Designing a minibinder against a putative bacterial acetyltransferase

A tyrosine sat at the heart of the chosen site on this putative bacterial acetyltransferase, on a helix next to an aspartate. Around it lay other helices, loops and a run of strands. The starting design, a 65-residue minibinder, met this surface mainly with its second and third helices and its C-terminal tail. All structures and binding outcomes here were computed from models of the complex, and none was measured.

Target sequence: MNKNSDSVKMLKENIVVRTMSNGDIDELVAIWLDVSIKAHDFIPKKYWVENKTLMKADYLPNAEIYVAEVAGRIDGFVALIKNHIAAFFVRSEQQGKGIGTILLDYARELRSELTLNVYQKNKKSVSFYQAKGFEIAAETWDERTQEMEFIMRWVKPS

Starting binder sequence: EKLSEEELKKYAEKFDKEYKKFLKKRGLKPKGNPKFKFKELKFFAKRYDLETLVLIYFIRKLFII

Predicted structure:
Amino acid sequence: MNKNSDSVKMLKENIVVRTMSNGDIDELVAIWLDVSIKAHDFIPKKYWVENKTLMKADYLPNAEIYVAEVAGRIDGFVALIKNHIAAFFVRSEQQGKGIGTILLDYARELRSELTLNVYQKNKKSVSFYQAKGFEIAAETWDERTQEMEFIMRWVKPS
Amino acid sequence: EKLSEEELKKYAEKFDKEYKKFLKKRGLKPKGNPKFKFKELKFFAKRYDLETLVLIYFIRKLFII
């Protein structure tokens, strides 16, 4: 299986984390839309589609955003508002390859505390954050999606 | 500094007012009043100022993972 071997070797490329530039916005919107639809199948697809313009025009420009680039392609991003992780997405076909860990570790180097919200039904993400040392600090209701959320918190170890 | 239940209710009223102003500046209509559970507001009010919380609330409705 020479083709599979070569493909696996190419997937070990250097991951570069950098600040978002304005030219990245359309690619980030595409990642957000695809991942949100797939990860949140308990929320109607049209919720995400209808808010695409807000995402592009209002949401992304208001956050401190870092992207993970592999071979010139953006495979994920993390968005911060102060100590709050407002968004954290990895391209669906690139999940499970350590990109999320690299992005989260980058954010953790920049902060001594982080907070986030995550839907309780997104068990994969909840498990990921717990494995990274986040703890559940509170629960809340998202009246817009009619779904329960965890509020989670990480504090840098002394 | 801890916030009493009454102080949190006043803070929630301030938040609702500022969120409506925030939406109006962007040409957006509020869909009723934002609702915070007491524990959620207490958690965030300790950590973020009102302006930051308005932005977190606005953005997270589409960014939650």
């Amino acid at each position: 299986m020479n083709k599979n071997s070569d493909s696996v070797k190419m997937l070990k490329e250097n991951i570069v984390v950098r600040t978002m530039s304005n030219g990245d916005i359309d690619e980030l919107v595409a990642i957000w839309l695809d991942v949100s639809i797939k990860a949140h199948d308990f929320i109607p697809k049209k919720y995400w589609v209808e808010n695409k313009t807000l995402m592009k025009a209002d949401y992304l420009p208001n956050a401190e955003i870092y992207v993970a680039e592999v071979a010139g392609r953006i495979d994920g991003f993390v968005a911060l508002i102060k100590n709050h992780i407002a968004a954290f997405f990895v391209r669906s076909e690139q999940q499970g390859k350590g990109i999320g860990t690299i992005l989260l570790d980058y954010a953790r180097e920049l902060r001594s505390e982080l907070t986030l919200n995550v839907y309780q039904k997104n068990k994969k993400s909840v498990s990921f954050y717990q494995a990274k040392g986040f703890e559940i600090a509170a629960e809340t209701w998202d009246e817009r999606t009619q779904e329960m959320e965890f509020i989670m918190r990480w504090v840098k170890p002394s | 500094e801890k916030l009493s239940e009454e102080e949190l209710k006043k803070y929630a009223e301030k938040f609702d007012k500022e969120y409506k102003k925030f939406l109006k500046k962007r040409g957006l209509k509020p869909k009723g009043n934002p609702k915070f559970k007491f524990k959620e507001l207490k958690f965030f009010a300790k950590r973020y100022d009102l302006e930051t919380l308005v932005l977190i609330y606005f953005i997270r409705k589409l960014f939650i993972i």

Each mutant was made from the best design so far, the incumbent, and compared with it. All substitutions were in the binder.

1. F44A and I64V shortened two hydrophobic side chains. F44, on the second helix, had packed against target H84 and I151, and I64, in the tail, against target N117, V118, Y119 and E149. Predicted affinity fell, and the mutant could not be placed reliably on the target. Lost nonpolar packing was a plausible cause, at either position or both.

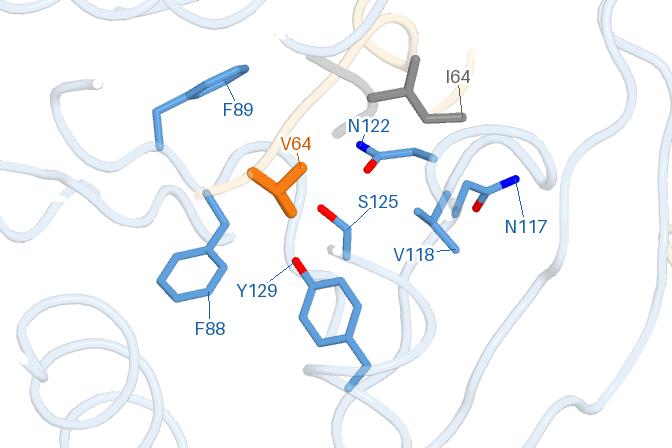
I64V, laid onto the earlier design's pose, near target N117, V118 and F88, with the old side chain gray, the new one orange and target residues blue. These views use one predicted model apiece and draw its polar contacts as dashes; only those that persist from model to model count as bonds in the text.

2. F43R was paired with I59L. F43, on the second helix, had lain across target T115, A137, I151 and R153, while I59, on the third, had touched target Y59 and I81. The mutant ranked far worse, with no dependable binding arrangement. An arginine probably suited this partly nonpolar patch poorly, especially beside the target's R153, though the reshaped residue 59 may also have mattered.

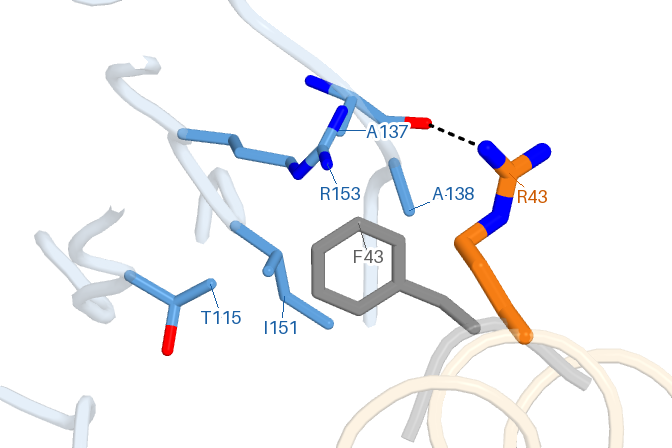
F43R beside target T115, A137, I151 and R153.

3. R47S and Y48S altered the end of the second helix and the following loop. R47 had formed a salt bridge with target E113. Y48 had packed along target K82, N83 and H84, hydrogen bonding to that backbone and to target T115. The pair came out behind in the prediction, and the binder's position became uncertain. Serines were presumably too short to reach these partners.

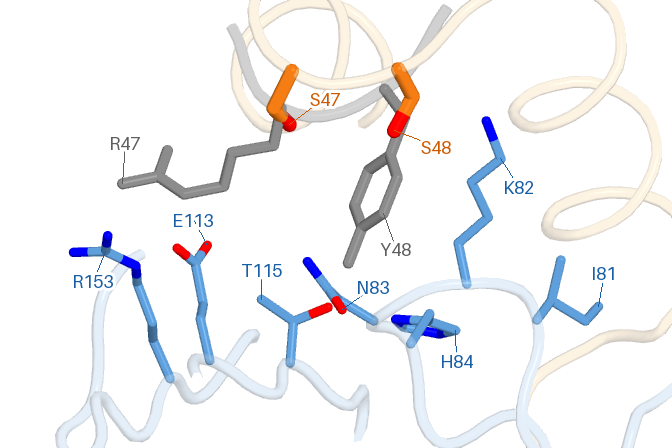
R47S and Y48S near target K82, N83, H84, E113 and T115.

4. F44L and Y48L put leucine in place of two aromatic residues that had both touched target H84. The change was predicted to destabilize the complex, and no trustworthy structure emerged. Hydrophobicity alone seemed insufficient, since leucine has neither a flat ring nor a hydroxyl group.

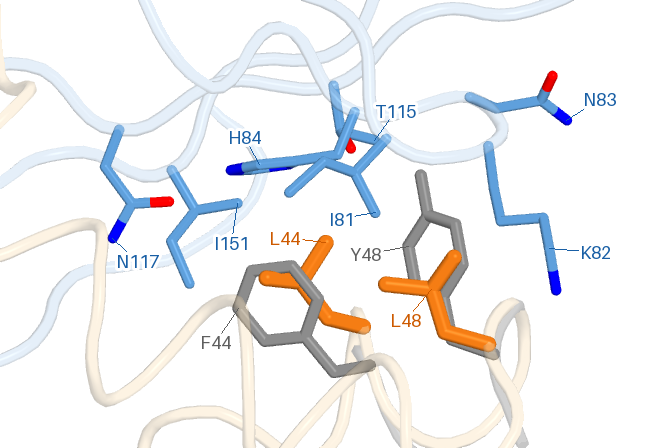
F44L and Y48L around target H84, T115 and I151.

5. R26L and F63M came next. R26, on the first helix, had made a salt bridge with target D58. F63, on the third, had nestled among target W32, M55, Y59, L60, A86 and A87. Predicted affinity was essentially unchanged. L26 packed against D58, and M63 kept the contacts with M55, Y59, A86 and A87, although binder I64 lost its backbone hydrogen bond to target H40. The salt bridge appeared dispensable, and methionine seemed an adequate filler for the pocket. The incumbent stayed.

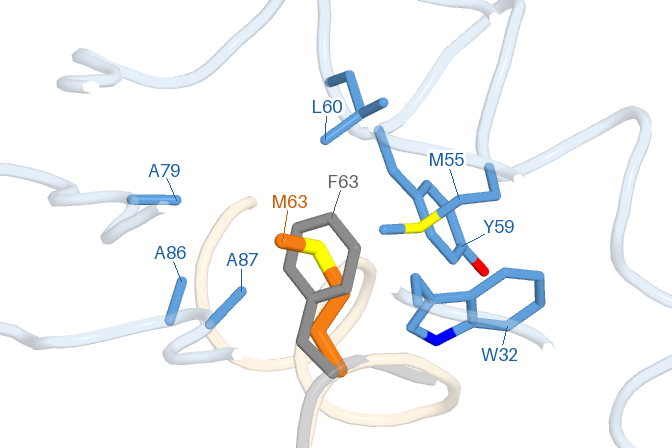
F63M among target W32, M55, Y59, A86 and A87.

6. K37A and I65V trimmed a loop lysine that had grazed target T140 and W141, and the terminal isoleucine, which had packed on target F88, F89 and Y129. The mutant ranked about level and was not kept. A37 rested on T140, while V65 retained both phenylalanines but no longer reached Y129. A slightly smaller hydrophobic terminus was apparently tolerated.

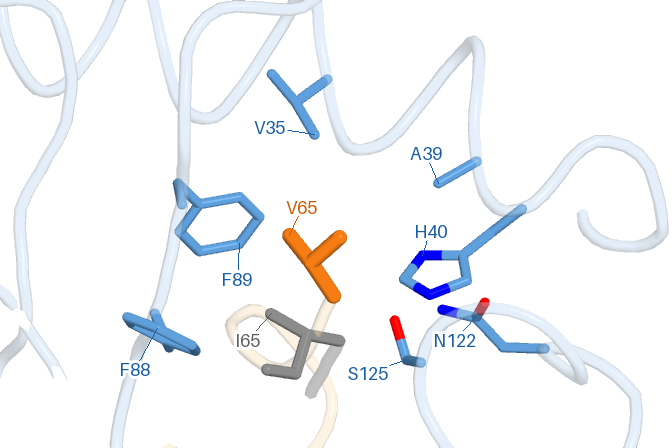
I65V near target F88 and F89.

7. L28I, K37H and K39I changed the rim of the interface. Loop residue L28 had packed on target L54, K37 had brushed target T140 and W141, and K39, on the second helix, had just reached target A138. Together they were expected neither to help nor to hurt, so the incumbent remained. H37 packed on T140 and W141, and binder K35 met target E143, but I28 and I39 made only glancing contacts. These edge interactions probably counted for little.

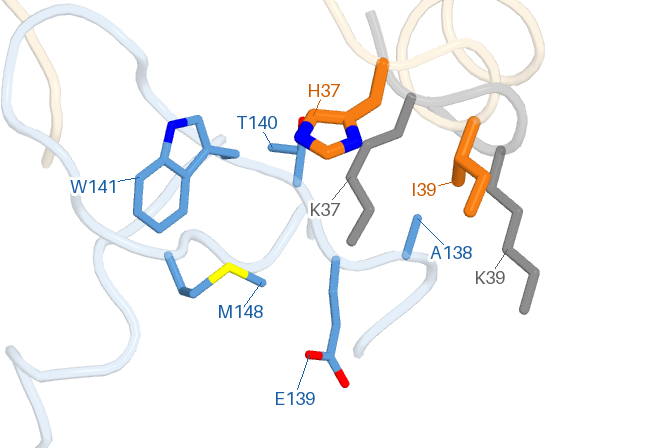
K37H and K39I beside target A138, E139, T140 and W141.

8. F58Y and R60K were conservative substitutions in the third helix. F58 had packed on target D58 and Y59, and R60 on target N117, near the like charge of target R144. The mutant came out ahead in the prediction and became the incumbent. Y58 kept the packing and added a hydrogen bond to D58. K60, though still near R144, formed a salt bridge with target E149, and binder K35 and K37 gained packing on target E143 and W141. Either new polar interaction could have contributed.

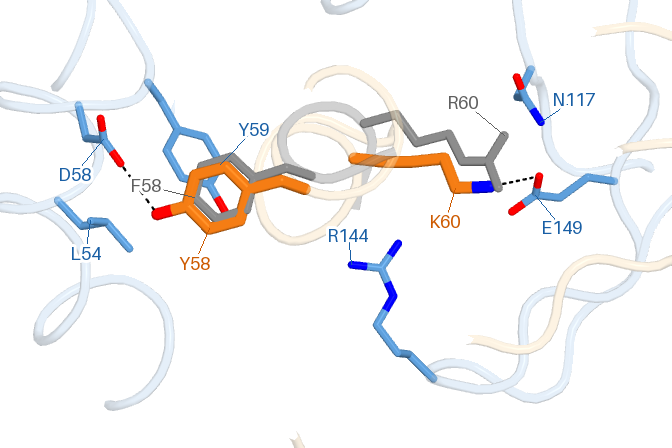
F58Y and R60K with target D58, Y59, N117, R144 and E149.

9. F43I, Y48P and L62K were combined. F43 had covered the patch around target I151, and Y48 had bonded to the backbone of target N83 and H84. L62, on the third helix, had packed among target W32, Y47, N51, L54, M55 and Y59. Predicted affinity dropped. The binder adopted a different orientation, in which I43 and K62 had no consistent partners and P48 lay on target T115, A137 and R153. Losing two rings and charging a hydrophobic position probably removed too much support for the original arrangement.

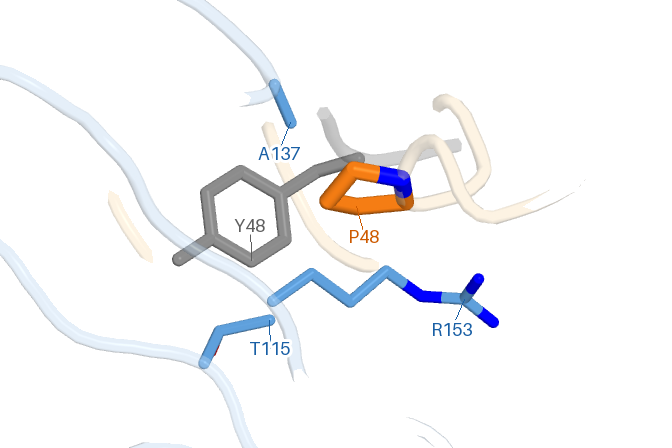
Y48P near target T115, A137 and R153, with the old binder laid onto the new pose.

10. F43L and L62M revisited the strand patch around target I151 and the helical pocket around target W32, this time with nonpolar replacements only. The mutant ranked worse. L43 reached just A137 and I151 of the target, and M62 just N51 and Y59. Binder Y58 also lost its backbone hydrogen bond to target Y59. The thinner packing suggested that shape mattered at one or both positions.

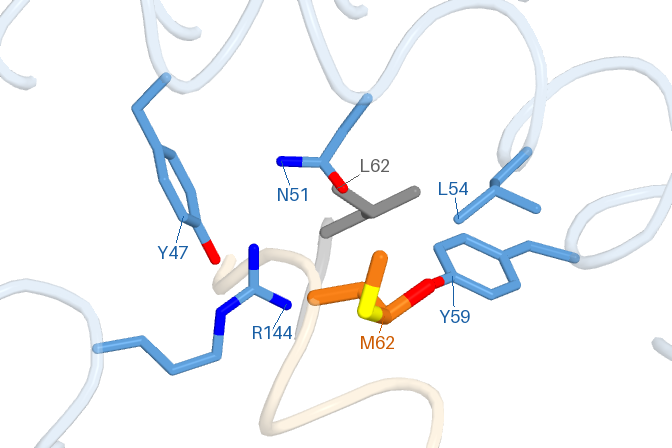
L62M near target Y47, N51 and Y59, with the old binder laid onto the new pose.

11. F43H and Y58V replaced the ring on target T115, A137, I151 and R153 and the tyrosine on target D58 and Y59. Predicted affinity fell sharply, leaving no credible model of the complex. Histidine is smaller and more polar than phenylalanine, while valine offers no side-chain hydrogen bond and favors helices less. Either could have been responsible.

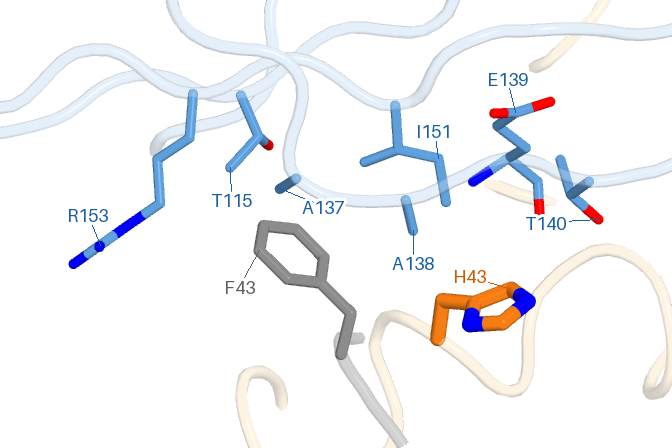
F43H against target T115, A137, I151 and R153.

12. E40D, F44G and F63Q spanned two helices. E40 had hydrogen bonded to target T140 and packed on target I151, F44 had touched target H84 and I151, and F63 had filled the pocket by target M55 and A86. The combination was predicted to destabilize the complex greatly, and its geometry was unresolved. Aspartate shortened the reach, glycine removed packing and may have loosened the helix, and glutamine offered a polar amide to a nonpolar pocket. Their separate costs were unknown.

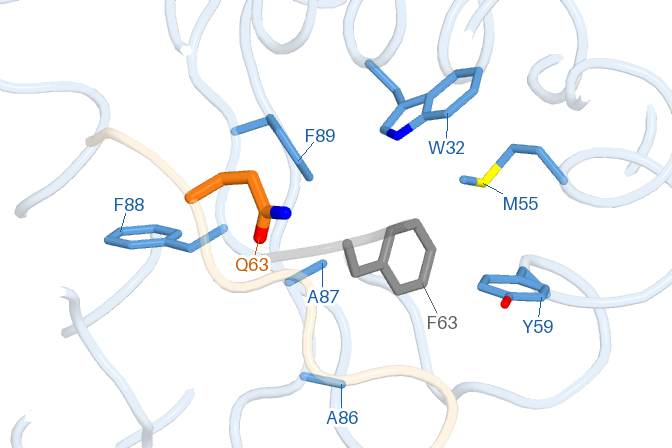
F63Q, laid onto the earlier design's pose, among target M55, Y59, A86 and A87.

13. K42R and I59Y changed a second-helix lysine with no regular target partner and the isoleucine on target Y59 and I81. Predicted affinity rose, and both were carried forward. R42 still made no lasting contact. Binder Y59 kept the old packing, extended it to target A63 and hydrogen bonded to the backbone of target Y59, while binder F63 gained target F89. The tyrosine, adding both surface and a hydroxyl, was the likelier contributor, although it was not tested alone.

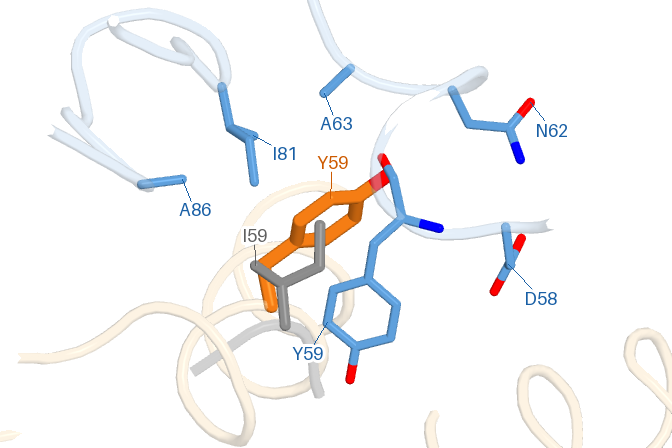
I59Y beside target Y59, N62, A63 and I81.

14. E40R and K60Y altered two residues near target E149. E40, hydrogen bonded to target T140, had shared E149's charge, whereas K60 had formed a salt bridge with it. The mutant came out behind in the prediction. R40 took over the salt bridge but left T140 and target I151, and Y60 hydrogen bonded to target D142 and E149. Binder F43 gained target A138 but lost target R153, R47 lost its bridge to target E113, and Y48 its packing on target H84. The new bonds may have come at the cost of the second helix's fit.

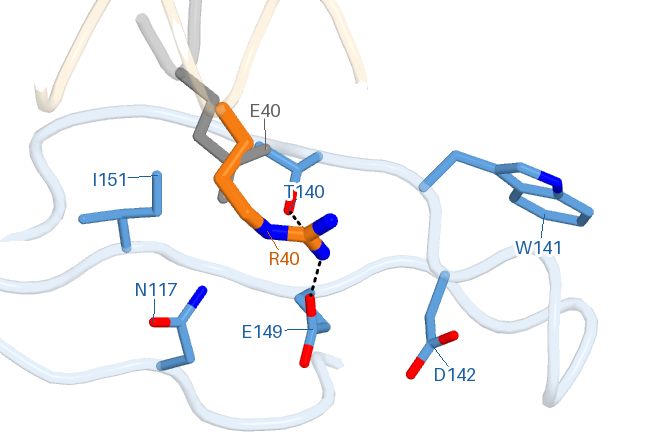
E40R near target T140, E149 and I151.

15. K37S, L55K and K61E involved the loop lysine on target W141 and two third-helix residues. L55 had packed on target I81, and the backbone of K61 had hydrogen bonded to target Y47. This mutant ranked better and replaced the incumbent. K55 kept I81 and, like binder Y59, gained a hydrogen bond to the backbone of target N62. The backbone of E61 now bonded to target R144, while S37 only skimmed the surface and binder L62 lost its packing on target W32. The added bonds may have helped, as may a negative charge near R144, though no salt bridge appeared there.

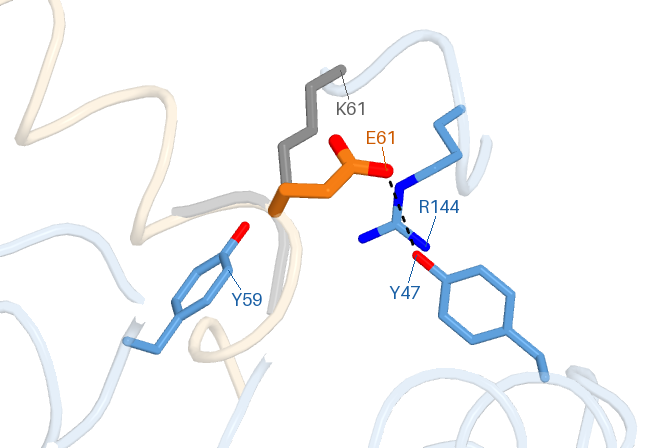
K61E near target Y47, Y59 and R144.

16. K25S and L28I changed a first-helix lysine that had no steady partner and the leucine on target L54. The prediction scarcely moved, and neither was adopted. S25 stayed out of contact and I28 packed on L54, again suggesting a tolerant rim.

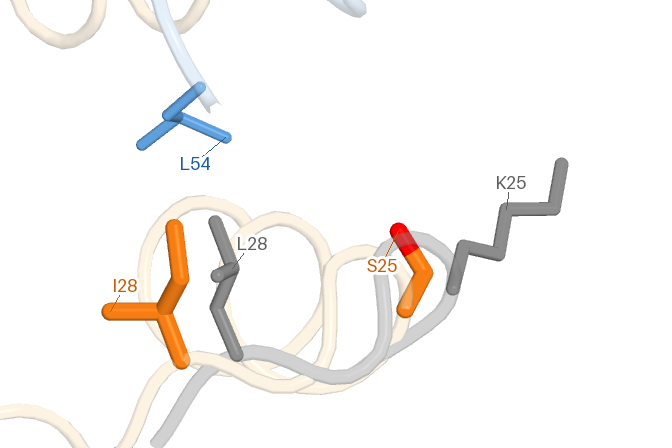
K25S and L28I, with target L54.

17. N33P and I64K replaced a loop residue with no consistent target contact and the tail isoleucine on target N117, V118, Y119 and E149. The pair was expected to hurt binding. P33 stayed clear of the target. K64 kept the backbone bond to target H40, but its packing moved to target H40, I43, Y47, W48 and T145. Binder E61 switched its backbone bond from target R144 to Y47, and I65 lost contacts with target A39 and N122. The lysine probably displaced the tail, though an effect of proline on the fold could not be excluded.

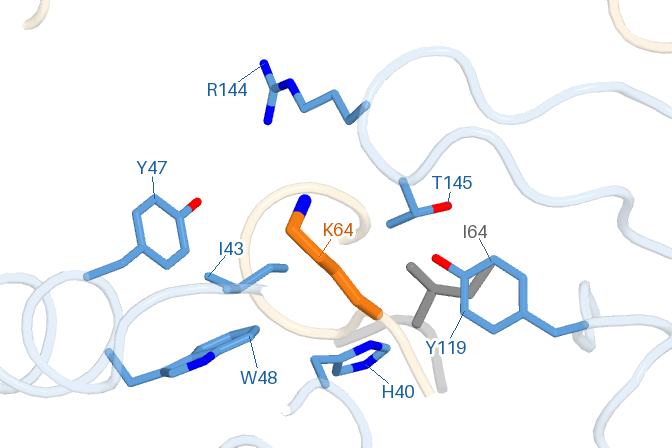
I64K near target H40, Y47, W48, Y119 and T145.

The best design overall was mutant 15, which carried K37S, K42R, L55K, F58Y, I59Y, R60K and K61E. It ranked far better than the start, with a confidently predicted interface.

Final binder sequence: EKLSEEELKKYAEKFDKEYKKFLKKRGLKPKGNPKFSFKELRFFAKRYDLETLVKIYYYKELFII

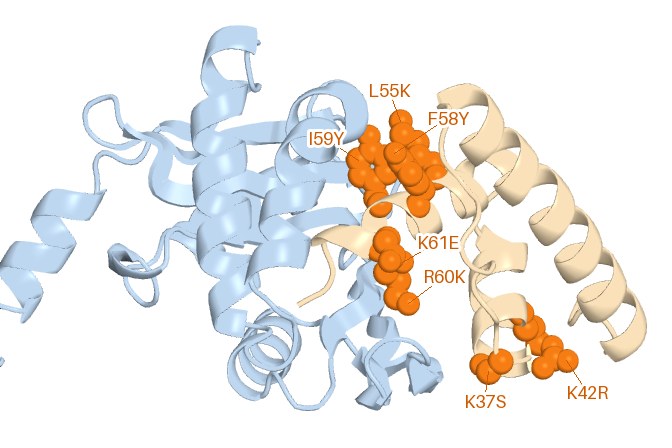
The whole final complex, with the target pale blue, the binder pale orange and side chains that differ from the start as orange spheres.

The predictions favored a hydrophobic core with polar groups at its borders, although substitutions were always tested in groups, so individual preferences were inferred. On the target's strands, the best models had phenylalanines at binder positions 43 and 44 over target I151, glutamate at 40 by target T140, and tyrosine at 48 along target K82 to H84. Toward the C terminus they had leucine at 62 and isoleucine at 64, with room for phenylalanine or methionine at 63 and isoleucine or valine at 65.

Predicted gains came with tyrosines at 58 and 59, bonding to target D58 and the nearby backbone, lysines at 55 and 60, facing target N62 and E149, and glutamate at 61 near target R144. Binder positions 25, 26, 28, 37 and 39 appeared permissive. The predictions argued against removing the rings at 43, 44, 48 and 58, putting charged or polar side chains at 43 and 62 to 64, and trading established packing for a new salt bridge.